Scientist: The target is an amidase domain-containing protein from a Chloroflexota bacterium.

Target sequence, possibly a single domain: MNKSELPFLSATVLSKLLAAKEVSPVEATEAYLERIQSLDSTIRAFVTVTAETALVSAKQSEQEIVKGDHRGPMHGIPVAVKDQIYTKGVLTTGGSPVFGDFVPAFDATVVENLRKSGAVMLGKLNMTEFATSGLFTSV

Starting minibinder: SRYVVLQNAKFDVWAWAFESARFFDVADLEHPAVDAEVGDEFAILLIRDSEGRYFLRRVPLDENR

Folding the sequences together gives this model.
Amino acid sequence: MNKSELPFLSATVLSKLLAAKEVSPVEATEAYLERIQSLDSTIRAFVTVTAETALVSAKQSEQEIVKGDHRGPMHGIPVAVKDQIYTKGVLTTGGSPVFGDFVPAFDATVVENLRKSGAVMLGKLNMTEFATSGLFTSV
Amino acid sequence: SRYVVLQNAKFDVWAWAFESARFFDVADLEHPAVDAEVGDEFAILLIRDSEGRYFLRRVPLDENR
Repeated sequence: MNKSELPFLSATVLSKLLAAKEVSPVEATEAYLERIQSLDSTIRAFVTVTAETALVSAKQSEQEIVKGDHRGPMHGIPVAVKDQIYTKGVLTTGGSPVFGDFVPAFDATVVENLRKSGAVMLGKLNMTEFATSGLFTSV
Repeated sequence: SRYVVLQNAKFDVWAWAFESARFFDVADLEHPAVDAEVGDEFAILLIRDSEGRYFLRRVPLDENR
């Protein structure tokens, strides 16, 4: 399977491939990051991309899956959250220049759950189209 | 909410259930969802079409279908 095709797989298919070790979390994360890099100058879907942290997390998830320490269907899945959702240590602006320097000291509950699941955080999504609740990964 | 709602590059929408640690397909959209309000039985998706118009779509959240 071509690496560039991975961001287009359904979550169910990608999760099965990761659990079967047919795709690694590192490969999936790299595919998402490459897509972001090639498209984001045009689409501007991301406010903040955390590539280095994402690759470290992807490697940890890979090692855990190889050891048989599988955390469930989200383990190794690359995700991004809307920039209004508190993410510890990551710039969280809500898409607004007014909050351009804000870095939370704690995670929102949904982010805590994603981290515990072994999901790989890619960054923070653009908030130009508002909303309230819900978590999106969009590239 | 009991669920996290997620979307991939093809606008496949799926949900992850915290308590059961399972996920399931929710919808395949023609245009991207740009936001969601997530309830216990339904999510309301805010969809933006190619002309910049906004639409709401209510989708069921039933992990046992």

All structures and effects on binding here are computed predictions, not measurements.

Do V5N, N8Y and Y54N weaken the minibinder's predicted binding?

Colleague: Yes, it is predicted to be weaker. Binder Asn8, on strand 1, hydrogen-bonds to the backbone of target Phe8 and Leu9, while binder Val5 and Tyr54 make little or no contact. The candidate has no reliable placement. A bulky tyrosine probably cannot reproduce those bonds, though the other swaps could also disturb the fold.

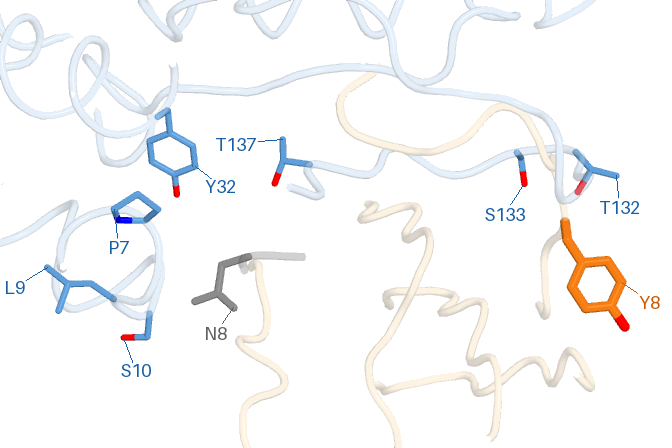
N8Y overlaid on the earlier pose near target Pro7, Leu9 and Ser10, with the old side chain gray, the new one orange and target residues blue. Dashes in these pictures mark polar contacts in a single prediction; some don't hold up in repeat predictions, and the text doesn't count them.

Scientist: Would F18L make the binder better?

Colleague: Probably not; predicted binding looks unchanged. Binder Phe18 reaches from a loop to target helix residues Val110 and Asn113. Leucine is also hydrophobic, but its placement is too uncertain to say whether it keeps those contacts.

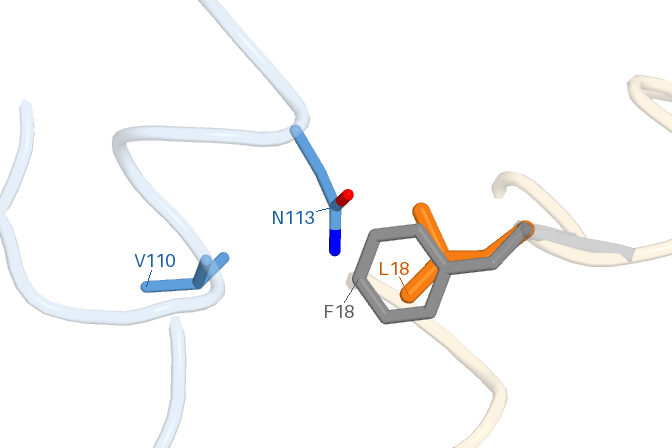
F18L beside target Val110 and Asn113.

Scientist: Characterise the effect of F23V, A36G and R48E.

Colleague: Neutral: modelled binding is essentially unaltered. Binder Phe23, on strand 3, covers target Ala11, Thr12, Pro73 and Met74; valine keeps Thr12 and Pro73. Binder Gly36 only grazes target Phe136, where alanine packed, and position 48 stays peripheral. Binder Leu6 gains contact with target Val79, perhaps compensating.

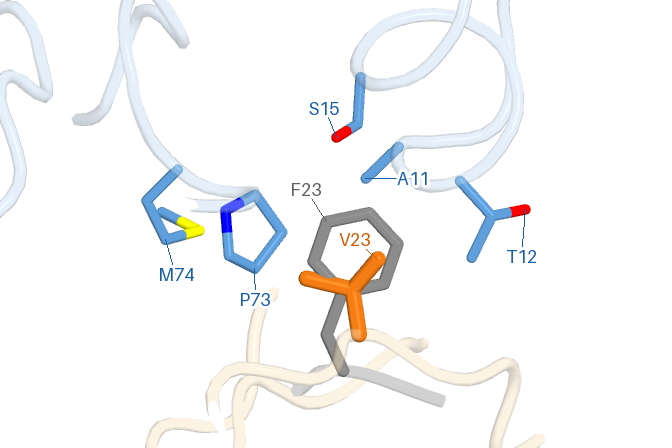
F23V beside target Ala11, Thr12, Pro73 and Met74.

Scientist: Is predicted binding gained or reduced with A33I?

Colleague: Neither. Both side chains rest on target Phe136 from a binder loop, so the extra bulk finds no new partner. Binder Trp16 and Leu6 shift or lose some contacts, with no evident net effect.

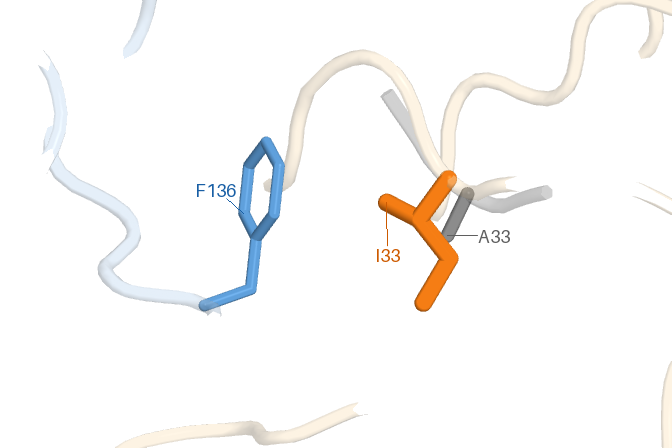
A33I beside target Phe136.

Scientist: Does V34K weaken predicted binding?

Colleague: No, the prediction is about the same. Binder Val34, on strand 4, only brushes target Glu129. Lysine could in principle pair with that acid, but forms no lasting contact.

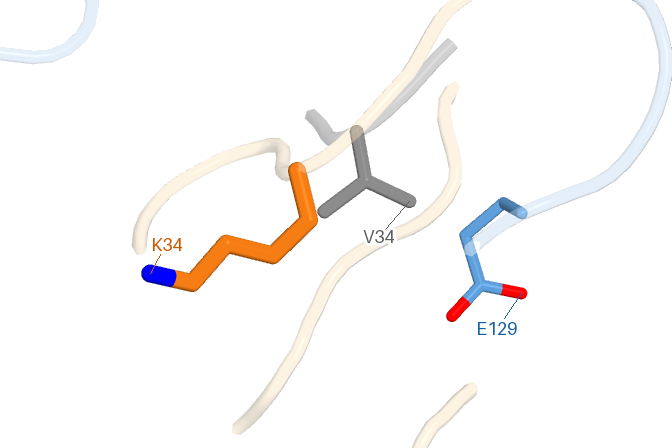
V34K near target Glu129.

Scientist: Would N8E, R22D and F23V improve the binder?

Colleague: Probably not; it looks worse, with no dependable pose. The swaps remove binder Asn8's amide and Phe23's ring, and reverse the charge at 22, beside target Pro73. Since F23V is tolerated in another combination, I suspect the new acids; glutamate cannot donate hydrogen bonds as asparagine does.

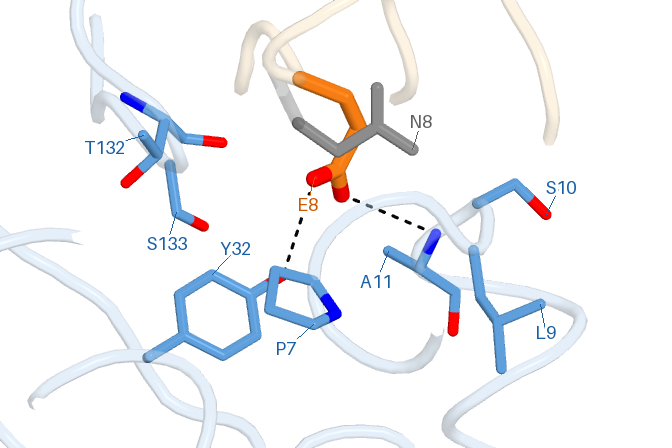
N8E near target Pro7, Leu9 and Ser10.

Scientist: How would you characterise L6E, D35V and E37Y?

Colleague: Unfavourable: predicted binding suffers, and the pose is uncertain. Binder Leu6, on strand 1, lies against target Met74 and Leu135, a greasy setting for a charge. Valine cannot keep binder Asp35's salt bridge to target Lys82. Either could explain the loss, whereas binder Glu37 has no steady contact to lose.

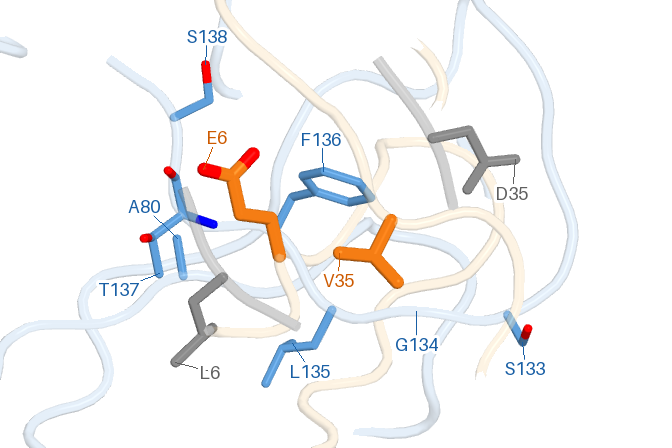
L6E and D35V overlaid on the earlier pose near target Leu135 and Phe136.

Scientist: Is modelled binding gained or reduced with W16H, F18L and A36L?

Colleague: Reduced, by the prediction, with no trustworthy placement. Binder Trp16, on strand 2, spans target Met74, Asn113, Leu114 and Ser117, and histidine offers less hydrophobic surface. Leucine at binder position 36 may crowd target Phe136. F18L alone is neutral, which points toward the other swaps or the combination.

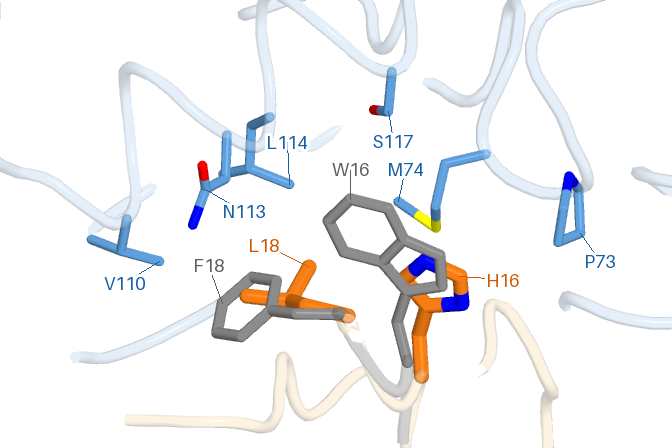
W16H and F18L near target Met74, Val110, Asn113 and Leu114.

Scientist: Does E37K make it a weaker binder in the predictions?

Colleague: No, a stronger one is predicted, and it becomes the running best. The contacts don't explain why: neither side chain at this strand 4 position steadily touches the target.

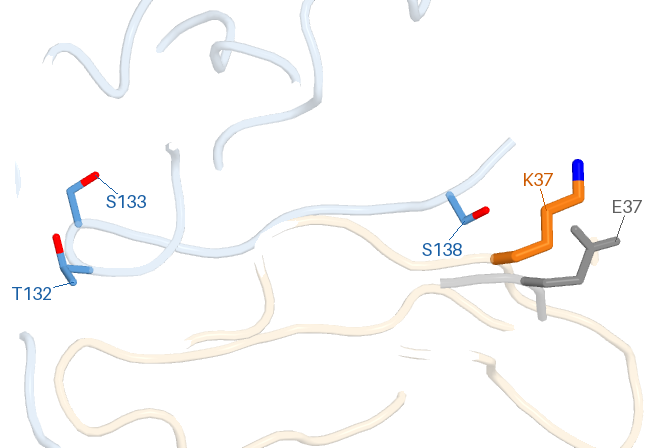
E37K with target Thr132, Ser133 and Ser138.

Scientist: Would A9Y, W14Q and K37E make that binder better?

Colleague: Probably, yes, by a large margin. In the binder's loop, Tyr9 keeps alanine's backbone bond to target Pro7 and extends its packing to Tyr32, Leu39 and Thr132 through Gly134. On strand 2, binder Trp14 simply leans on target Ser10 and Ala11, whereas Gln14 hydrogen-bonds to Thr12 and the backbone of Ala11 and Thr12. K37E undoes the previous swap. All three carry into the running best, though this candidate alone cannot divide the credit.

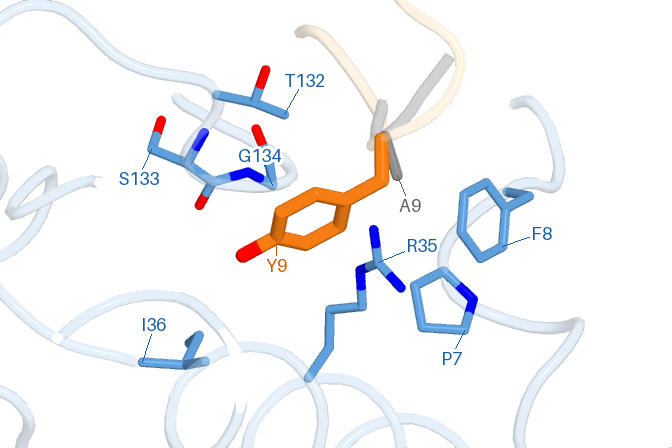
A9Y beside target Pro7, Phe8, Arg35 and Gly134.

Scientist: Characterise the effect of N8L, F23Y and A36H.

Colleague: Very unfavourable: predicted binding drops sharply, leaving no reliable pose. Leucine cannot make binder Asn8's side-chain hydrogen bonds. Binder Tyr23 brings a hydroxyl to a hydrophobic patch, and His36 adds bulk where alanine's backbone bonds to target Lys82 and Ser138. Any of these could contribute.

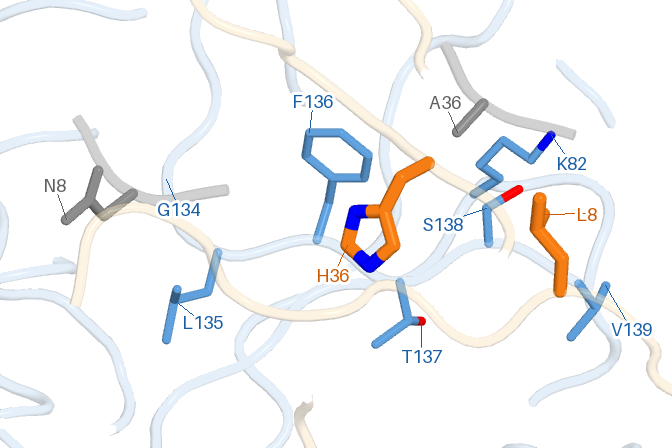
N8L and A36H overlaid on the earlier pose near target Lys82, Gly134 and Ser138.

Scientist: Is predicted binding gained or reduced with Y9A?

Colleague: Neither, and the running best keeps Tyr9. Alanine retains the backbone bond to target Pro7 and packing on Pro7, Phe8 and Arg35, so the ring seems dispensable. This candidate differs from the start only by W14Q, which points to that swap as the source of the large gain.

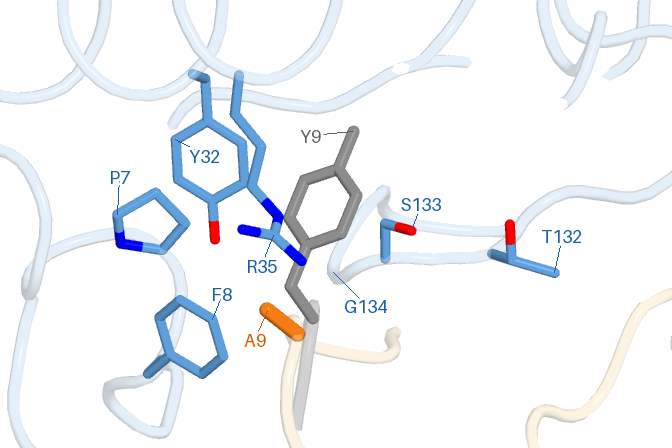
Y9A beside target Pro7, Phe8, Tyr32 and Arg35.

Scientist: Does F23S weaken modelled binding?

Colleague: Yes, it is predicted to be far weaker. Binder Ser23 gains a hydrogen bond to target Thr12 but gives up the ring's packing on Ala11, Pro73 and Met74. With valine tolerated earlier, albeit in another background, this suggests the patch needs hydrophobic cover.

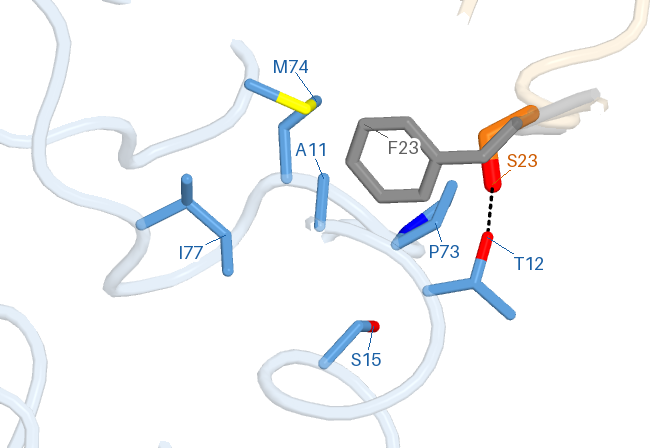
F23S beside target Ala11, Thr12, Pro73 and Met74.

Scientist: Would D12E make the binder better?

Colleague: Probably not; it looks unchanged. Either acid at this strand 2 position only skims target Phe8, Leu9 and Ser10.

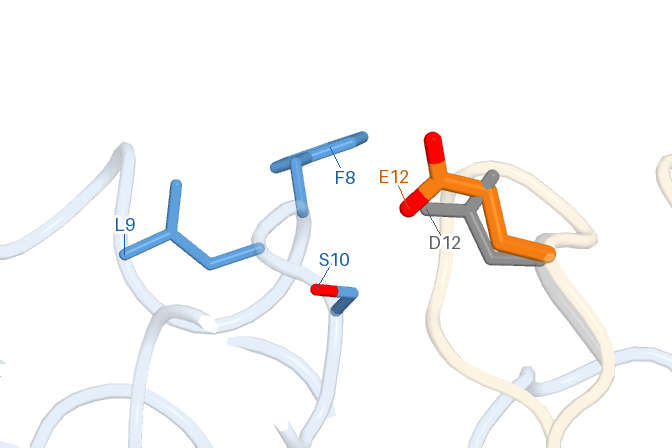
D12E near target Phe8, Leu9 and Ser10.

Scientist: What is the effect of Y3R, F23N and Y54H?

Colleague: Strongly unfavourable for predicted binding, with no convincing placement. Binder Tyr3 hardly reaches target Ser138, while binder Tyr54, on strand 6, rests on target Phe130. Asparagine at binder position 23 puts another polar group on the hydrophobic patch, a plausible cause, though not isolated here.

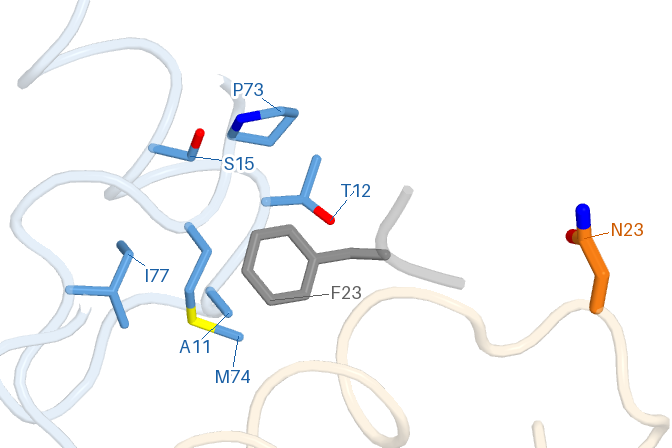
F23N overlaid on the earlier pose near target Ala11, Pro73 and Met74.

Scientist: Is predicted binding gained or reduced with D12E, Q14E and Y54R?

Colleague: Gained, and all three enter the running best. Binder Glu12 now hydrogen-bonds to target Ser10's backbone. Binder Glu14 keeps glutamine's bonds to target Ala11 and Thr12, at the start of a helix, where exposed backbone NH groups generally welcome a negative charge. Binder Arg54 trades packing on target Phe130 for a salt bridge with Glu129. D12E alone is neutral, so the gain probably needs at least one of the others.

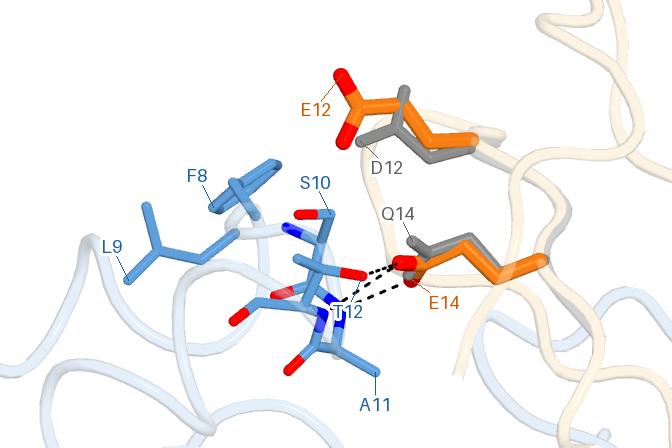
Q14E and D12E beside target Ser10, Ala11 and Thr12.

Scientist: Do N8Y, D35E and E37K weaken predicted binding?

Colleague: Yes, it is expected to be much weaker, and the pose is unresolved. In the running best, Asp35 and Glu37 both form salt bridges with target Lys82. Lengthening one acid may spoil its geometry, and lysine at 37, though helpful earlier, may now be repelled. Binder Asn8's side-chain bonds are presumably lost too.

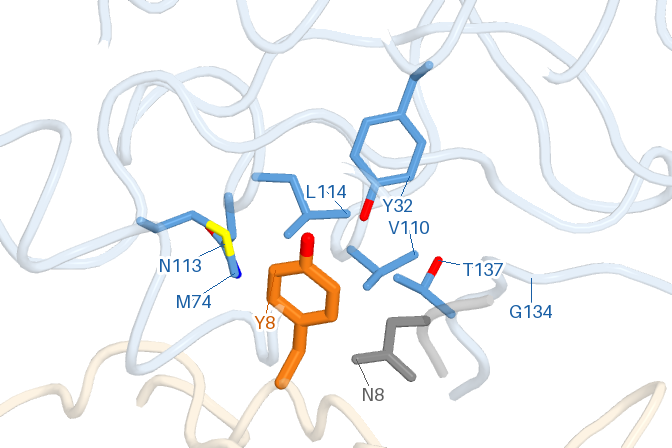
N8Y overlaid on the earlier pose, with target Tyr32, Met74 and Gly134.

Scientist: Which design is best overall?

Colleague: The one carrying A9Y, D12E, W14E and Y54R relative to the start. It is predicted to bind far better, with a confidently modelled interface.

Its sequence: SRYVVLQNYKFEVEAWAFESARFFDVADLEHPAVDAEVGDEFAILLIRDSEGRRFLRRVPLDENR

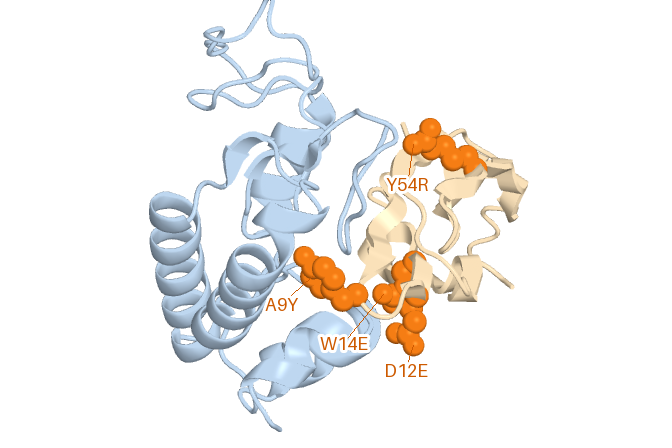
The final complex, with the target pale blue, the binder pale orange and side chains that differ from the start as orange spheres.

Scientist: What does this target want from a binder?

Colleague: The predictions most clearly favour glutamine or glutamate at binder position 14, bonding to target Ala11 and Thr12, and a hydrophobic group such as phenylalanine at 23, covering target Ala11, Pro73 and Met74.

With less certainty, since those swaps come in groups, they favour binder Asn8 against the backbone of target Phe8 and Leu9, acids at binder positions 35 and 37 facing target Lys82, and binder Arg54 facing target Glu129. Binder Trp16 and Phe18 supply further hydrophobic packing, while position 9 makes its backbone bond with either alanine or tyrosine.

They argue against polar side chains at binder position 23 and against replacing Asn8, which fares worse in every combination tried. Extra bulk alone, as at 9 or 33, brings no clear predicted benefit.